# Substitutions in a nanobody against a Pseudomonas DUF2790 protein

The target, a DUF2790 domain-containing protein from Pseudomonas: MRYALIAMAFALSGATQAANLKLNGEYGCEDQGTQQSRHVLMQNIVSDNPHYVAQRAEMRESLVNLSTYMCKPLTGEFKVMKRQGVYTQVKTGAGPMWVTE

The starting nanobody: QVKLQESGGGLVQPGESLTLSCAVSVRNAEIDIMGWYRQAPGKQREMVASITSNGSAKYLDSVKGRFTVSRDNTKNTVKLQMNSLKPEDTAIYYCNAFAGLDDIVLQYWGQGTQVTVSS

Computed backbone of the complex, before any changes:
């Protein structure tokens, strides 16, 4: 909760100084919910919890499939539009996209 | 458990239309993306159309303008309206959904429904 306040875009709304985010292949997704699904998959794939280890292959396939058709890799500098928690929306030539920082 | 059941496949002539439907049964899970993939004999499975819970849709280039994906979030149903069907659309069509269950997000697949467009 306390660090959710640091990550909450509320404190950053209107304070965005033409901030750019430099990306080197990170996936951007049009919907925040899609990037949330990606983030959960990425966290669970590296976990040592036996429950997640048993399903790691299926999670990797799900991550690859989700990233491939619902998201795209972003490389370059992109203007930050807003932030919510660990998710950052950036402006791209294909429209706004959410990344995880 | 997450269970997907497709319906609406069949044999049609070129230029005709079909509507595919898929009902997704879940308990205690959030469904993110629902969609349709297809696999023709000797080819790899490919995404045809997918739609997010917010209604944002993506399509395979070769079906844009002919196919429309839609979903009903109350019924957890995804539909694919297929217009102006061509022989190259012949394939098994699979319903696909991304759902979070017990803190695990995975994709889930239906058993598939055959669509055949006669040449």
């Amino acid at each position: 909760m306390r660090y959710a306040l640091i990550a909450m875009a509320f404190a950053l709304s209107g304070a965005t100084q033409a901030a750019n985010l430099k990306l080197n292949g990170e996936y951007g997704c049009e919907d925040q919910g899609t990037q949330q699904s990606r983030h959960v998959l990425m966290q669970n794939i590296v976990s040592d919890n036996p429950h997640y280890v048993a399903q790691r292959a299926e999670m990797r396939e799900s991550l690859v499939n989700l990233s491939t058709y619902m998201c795209k890799p972003l490389t370059g500098e992109f203007k930050v539009m807003k932030r919510q928690g660990v998710y950052t929306q950036v402006k791209t030539g294909a429209g706004p996209m959410w990344v995880t920082e | 458990q997450v269970k997907l059941q497709e319906s609406g496949g069949g044999l049609v002539q070129p230029g005709e239309s079909l509507t595919l439907s898929c009902a997704v049964s879940v308990r205690n899970a959030e469904i993110d993306i629902m969609g349709w993939y297809r696999q023709a004999p000797g080819k790899q499975r490919e995404m045809v159309a997918s739609i997010t819970s917010n209604g944002s849709a993506k399509y395979l280039d070769s079906v844009k303008g002919r196919f429309t994906v839609s979903r009903d979030n109350t019924k957890n149903t995804v539909k694919l309206q297929m217009n102006s069907l061509k022989p190259e659309d012949t394939a098994i069509y699979y319903c696909n959904a991304f759902a979070g269950l017990d803190d695990i997000v995975l994709q889930y697949w239906g058993q598939g429904t055959q669509v055949t467009v006669s040449s």

The site is mostly helical, running from target Gly33 to Met70, with the acidic loop residues Glu30 and Asp31 alongside. The binder's CDR2 faces that loop, CDR1 reaches Ser37, and CDR3 lies across the helices from Val40 to Leu66. Framework residues cover target Tyr69. Numbering is sequential along each chain, with no antibody scheme applied.

All structures here are computed, as is every verdict on whether binding rises, falls or holds; nothing is measured. Each step is compared with the parent, the best design up to that point.

## 1. G100L

Binder Gly100, in CDR3, has no steady contact with the target. With G100L installed, the nanobody is predicted to be a better binder, and it becomes the parent. Leu100 only grazes target Val40, but binder Val105 now packs against target Ser37. The benefit may be indirect, since replacing a flexible glycine can help settle a loop.

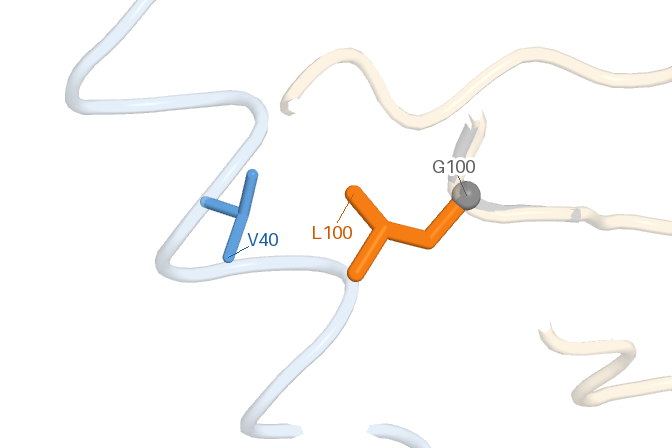
G100L beside target Val40, with the old side chain in gray, the new in orange and target residues in blue. These views use one predicted model apiece and draw its polar contacts as dashes; the text follows the consensus of the predictions, so the two can differ.

## 2. I104W

Binder Ile104, in CDR3, packs against target His51, Tyr52 and Met59. Given I104W, predicted binding drops sharply, and the parent stands. The tryptophan keeps those partners and adds Gln55, yet binder Tyr37 loses its hydrogen bond to target Asn65 and Phe98 its packing there. The indole may be too bulky to fit without displacing the rest of the binder.

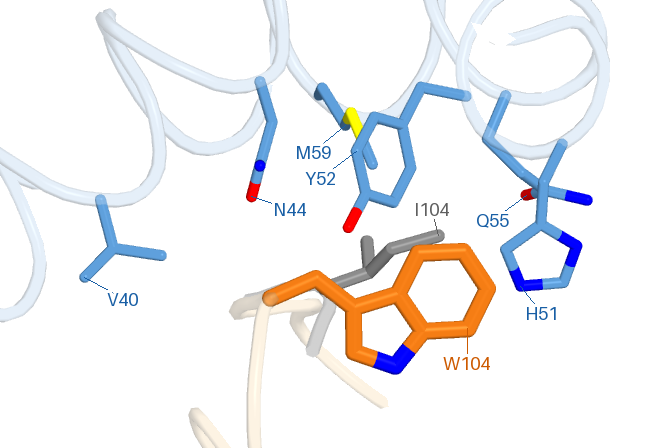
I104W among target His51, Tyr52, Gln55 and Met59.

## 3. S56V

Binder Ser56, in CDR2, hydrogen-bonds to target Glu30. When S56V is introduced, modelled binding improves, and the substitution is carried forward. Valine packs against Glu30 and Asp31, and binder Asn54 gains a hydrogen bond to Asp31, although Tyr37 stops packing on target Asn65. A snugger fit against the loop probably outweighs a serine hydrogen bond that water could replace.

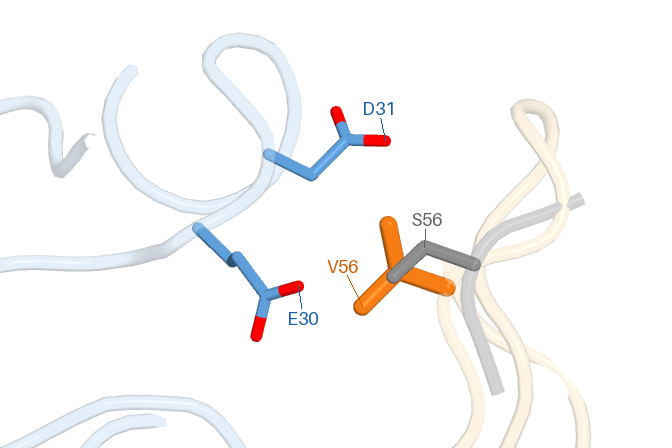
S56V beside target Glu30 and Asp31.

## 4. D32H, F98M and Q107H

Binder Asp32, in CDR1, hydrogen-bonds to target Ser37. In CDR3, Phe98 packs on Ser62, Asn65 and Leu66, while Gln107 packs on and hydrogen-bonds to Ser62 and Asn65. With all three substitutions installed, the design is predicted to be an inferior binder and is dropped.

Both histidines preserve the old contacts, but Met98 misses Asn65. Binder Ile33 loses target Leu66, while Ile104 picks up Gln55. These modest shifts do not single out a cause.

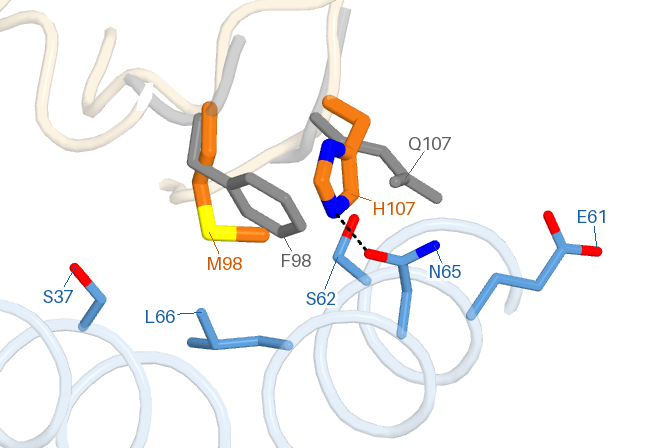
Q107H and F98M with target Ser62, Asn65 and Leu66.

## 5. I104W

This substitution returns on the parent carrying Val56, where the model shows binder Ile104 packing only on target Tyr52. Computed binding again falls steeply, so isoleucine stays. Trp104 touches His51, Tyr52, Gln55 and Met59, and binder Asp103 gains a hydrogen bond to Tyr52. The contacts do not explain the loss, but the same result in two backgrounds suggests a size limit.

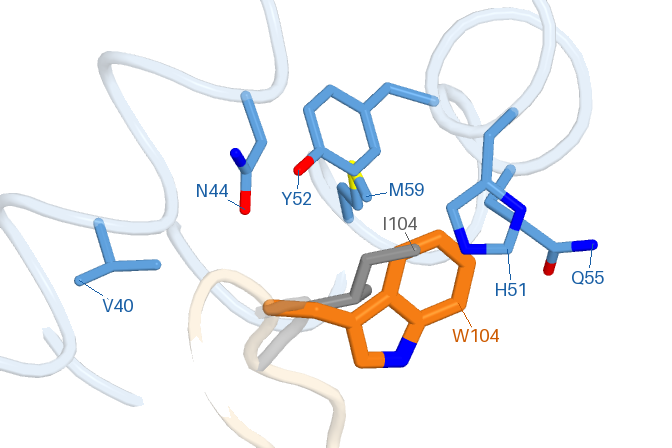
I104W with target His51, Tyr52, Gln55 and Met59.

## 6. N54P

Binder Asn54, in CDR2, hydrogen-bonds to and packs on target Asp31. With N54P introduced, predicted binding is greatly weakened, and the parent is retained. Proline still touches Asp31 but has no hydrogen to donate, and binder Thr52 also loses its bond to that residue. Leaving a covered carboxylate without these partners is probably costly, and proline may distort the turn too.

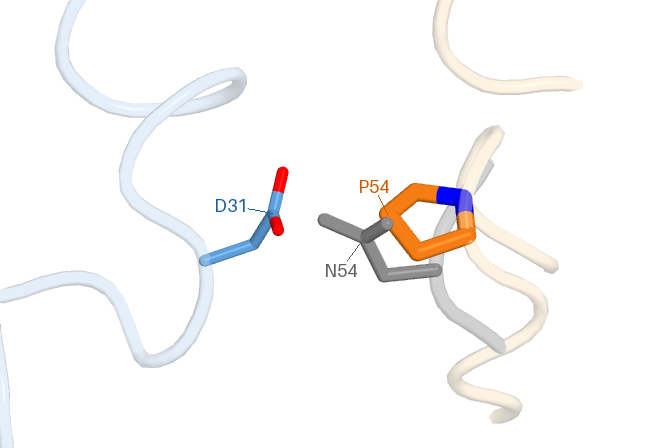
N54P beside target Asp31.

## 7. D103G

Binder Asp103, in CDR3, hydrogen-bonds through its backbone to target Asn44. With D103G installed, the design is expected to be an equivalent binder, and the parent is unchanged. Glycine merely brushes Val40, Asn44 and Tyr52, so neither the carboxylate nor that backbone bond appears essential.

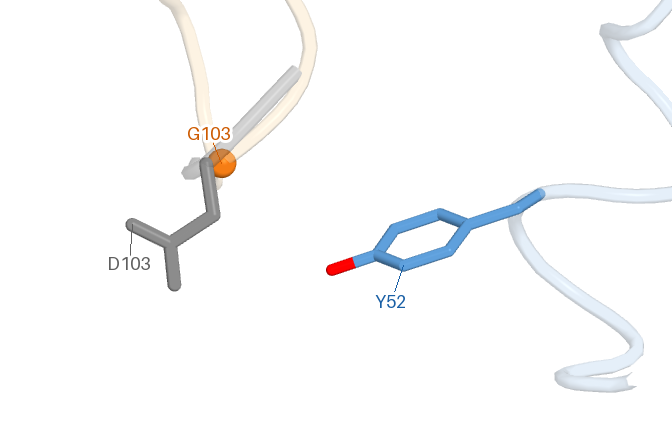
D103G near target Tyr52.

## 8. F98I

Binder Phe98 lies against target Ser62, Asn65 and Leu66. Given F98I, predicted binding stays level, and phenylalanine remains. Isoleucine keeps only Leu66, while binder Tyr37 regains its packing on Asn65. The hydrophobic contact with Leu66 may be the main job of this position.

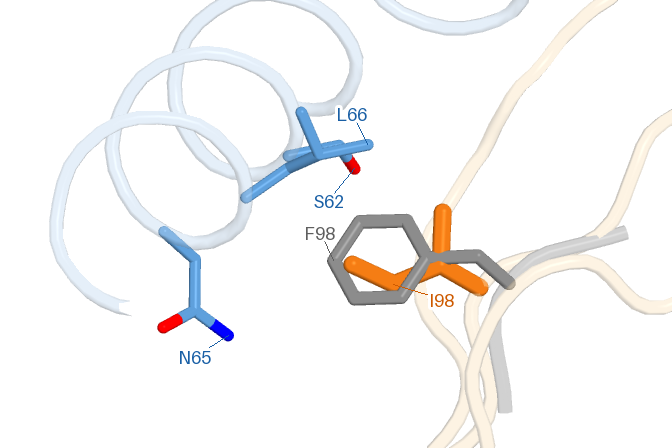
F98I with target Ser62, Asn65 and Leu66.

## 9. D32L, V56N and L106S

Binder Asp32 hydrogen-bonds to target Ser37, Val56 packs on Glu30 and Asp31, and CDR3 Leu106 packs on Glu58 and Met59. When these substitutions are introduced together, predicted binding is severely weakened, and none is kept. The model finds no reliable docking arrangement, so the new contacts cannot be read. Removing a hydrogen-bonding group and two nonpolar side chains at once may simply be too much.

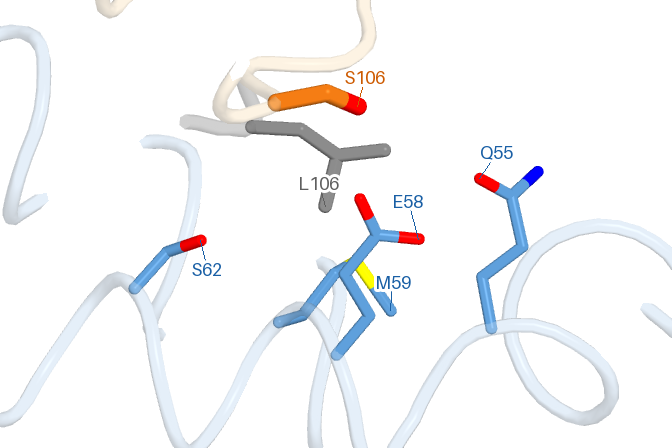
The L106S position with target Gln55, Glu58, Met59 and Ser62.

## 10. D32L

Here binder Asp32, the partner of target Ser37, changes alone. With D32L installed, the design is predicted to be a poorer binder and is set aside. Leucine cannot hydrogen-bond to Ser37 and hardly reaches it. Binder Tyr37 regains packing on Asn65, but Ile33 loses Leu66, and Thr52 and Asn54 loosen their hold on Asp31.

Position 32 seems to suit a polar side chain. The loss is smaller than in step 9, suggesting that V56N, L106S or both contributed there.

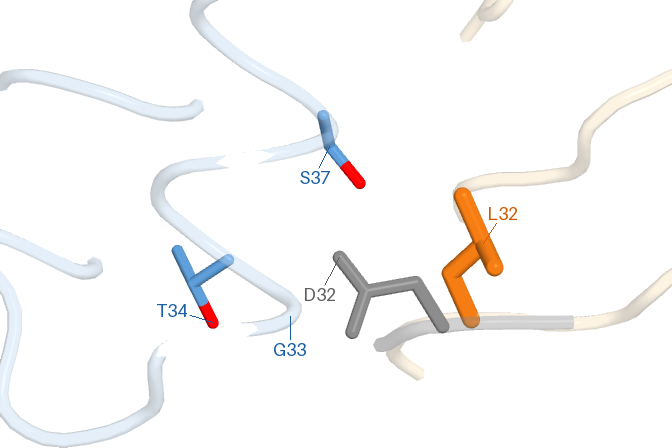
D32L near target Gly33, Thr34 and Ser37.

## 11. T52I

Binder Thr52, in CDR2, hydrogen-bonds to and packs on target Asp31. Given T52I, modelled binding drops heavily, and threonine stays. Isoleucine still packs on Asp31 but lacks the hydroxyl. Binder Asn54 also loses its contacts with Asp31, and Val56 comes off Glu30. As in step 6, the two donors let go together, which suggests that they support each other.

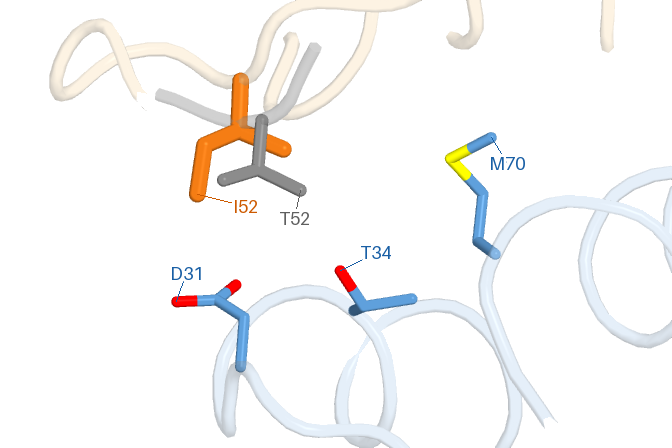
T52I with target Asp31, Thr34 and Met70.

## 12. L100W

Binder Leu100 makes only glancing contact with target Val40. When L100W is introduced, predicted binding is essentially unchanged, so leucine stays. Tryptophan packs on Ser37 and Val40 and hydrogen-bonds to Ser37, and binder Asp103 engages Tyr52. However, binder Ile33 loses Leu66, Phe98 loses Asn65 and Val105 loses Val40. There seems to be room for bulk here, but the gains and losses apparently cancel.

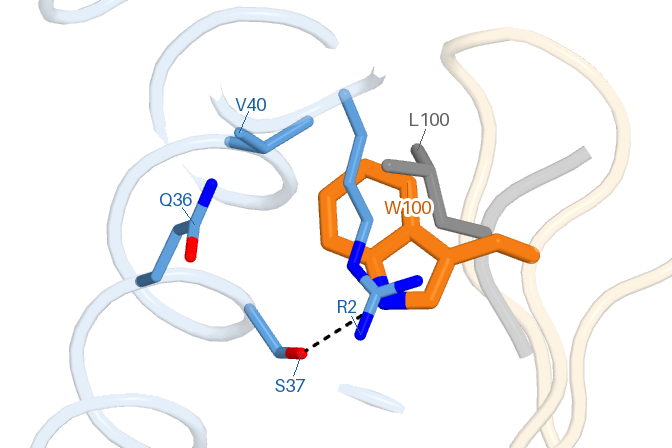
L100W with target Gln36, Ser37 and Val40.

## 13. F98L

Binder Phe98, which covers target Ser62, Asn65 and Leu66, now becomes leucine. The computed result is a comparable binder, and the parent stands. Like isoleucine, leucine retains only Leu66, further evidence that an aromatic ring is optional.

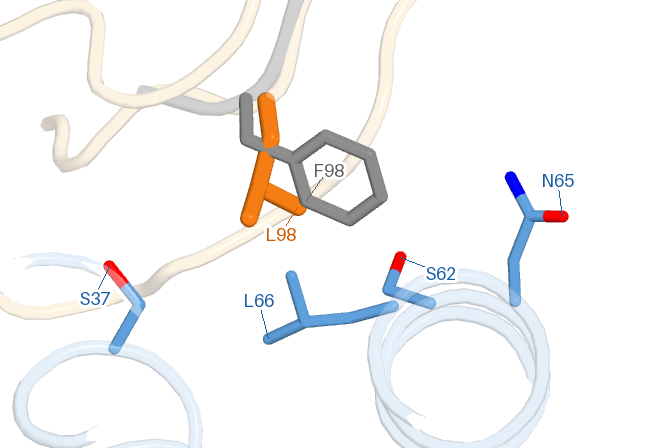
F98L with target Ser62, Asn65 and Leu66.

## 14. D103T

Binder Asp103 meets target Asn44 through a backbone hydrogen bond. Given D103T, expected binding holds steady, and the substitution is not adopted. Threonine keeps that bond and adds one to Tyr52. Together with the glycine result, this suggests that polar contacts here bring little net benefit.

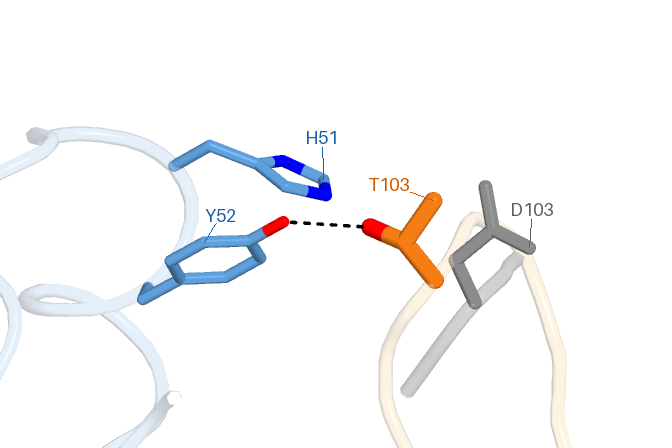
D103T near target His51 and Tyr52.

## 15. S50G, D103S and L106D

Binder Ser50, in CDR2, packs on target Met70, Asp103 bonds to Asn44, and Leu106 packs on Glu58 and Met59. When the three substitutions are introduced, predicted binding is much weakened, and the parent is kept.

Gly50 and Ser103 make only faint contacts, and binder Phe98 loses Asn65. Asp106 hydrogen-bonds to Ser62, but gives up Met59 and puts a negative charge beside Glu58. Since position 103 tolerates other small residues, that repulsion and lost packing are plausible causes, though L106D is not isolated and S50G may contribute.

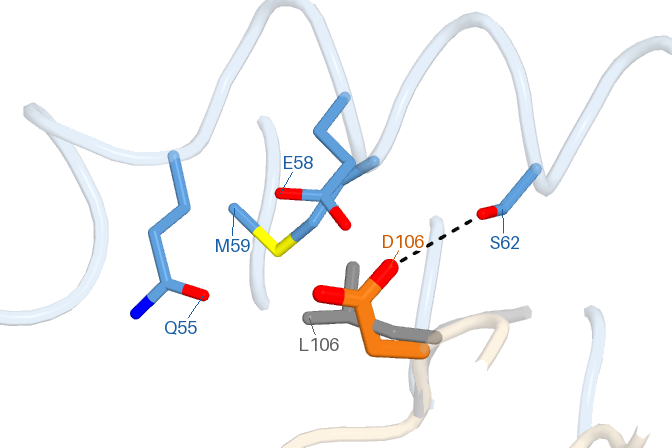
L106D with target Gln55, Glu58, Met59 and Ser62.

## 16. F98P

Binder Phe98 packs on target Ser62, Asn65 and Leu66 from the base of CDR3. With F98P installed, the design is predicted to be a far inferior binder and is discarded. No dependable bound structure emerges. Because leucine and isoleucine are tolerated, the likely problem is proline's constrained backbone and missing amide hydrogen, which could disrupt the strand leading into the loop.

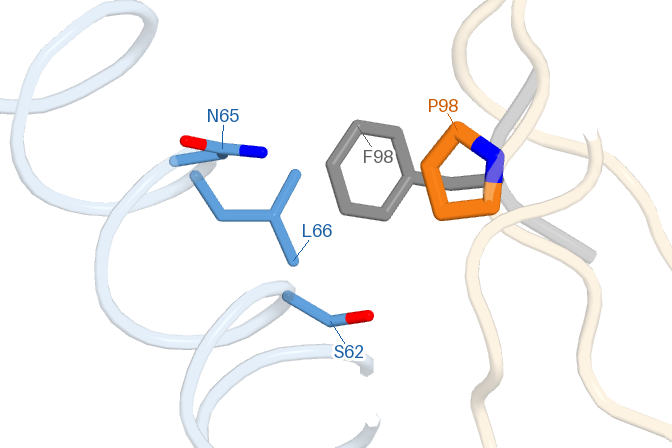
The F98P position with target Ser62, Asn65 and Leu66.

## 17. N28G, D32R and A99I

Binder Asn28 in CDR1 and Ala99 in CDR3 have no steady target contacts, while Asp32 hydrogen-bonds to Ser37. Given these three substitutions, predicted binding rises, and all are carried forward.

Arg32 keeps the bond to Ser37 and adds one to the backbone of target Gly33, although binder Ile33 loses Leu66 and Asn54 no longer packs on Asp31. Arginine's reach, and its positive charge near an acidic loop, could explain the gain. Gly28 and Ile99 make no steady contact but might reshape their loops, so no single substitution can be credited.

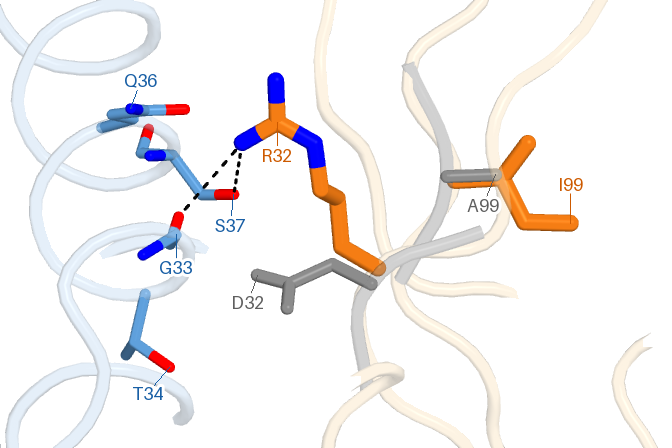
D32R and A99I with target Gly33, Thr34, Gln36 and Ser37.

## The resulting design

The best design carries N28G, D32R, S56V, A99I and G100L. It is predicted to bind far better than the starting nanobody, and its interface is modelled with confidence.

Its sequence: QVKLQESGGGLVQPGESLTLSCAVSVRGAEIRIMGWYRQAPGKQREMVASITSNGVAKYLDSVKGRFTVSRDNTKNTVKLQMNSLKPEDTAIYYCNAFILLDDIVLQYWGQGTQVTVSS

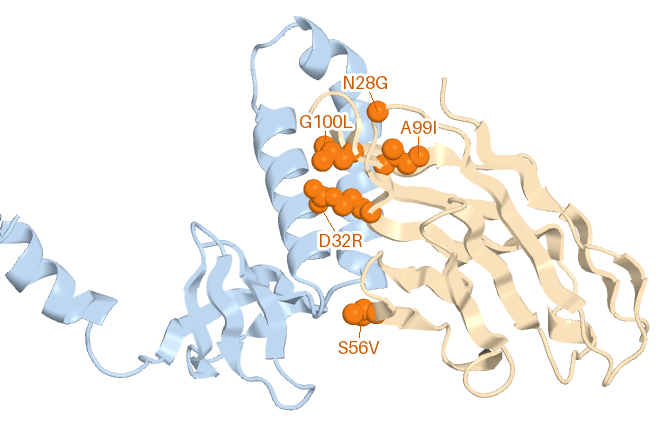
The final complex, with the target in pale blue, the binder in pale orange and the side chains that differ from the start as orange spheres.

## What the target wants

At the acidic loop, the predictions favor hydrogen-bond donors at binder positions 52 and 54 for target Asp31, and a small nonpolar valine at 56. Binder Lys58, never varied, keeps a salt bridge to Glu30. Position 32 appears to want a polar side chain that reaches Ser37, with arginine present in the best combination.

Along the helices, they favor moderately sized hydrophobic residues: binder Ile104 against His51, Tyr52 and Met59, Leu106 against Met59, and phenylalanine, leucine or isoleucine at 98 against Leu66. Leucine or tryptophan serves at 100, and 103 is permissive. Binder Val105 on Val40 and Leu41, Gln107 on Ser62 and Asn65, and the packing over Tyr69 and Met70 complete the interface, though none is tested alone.

The predictions argue against tryptophan at 104, proline at 54 or 98, and aliphatic replacements at 32 or 52. Less certainly, they disfavor a small polar or acidic residue at 106, beside target Glu58.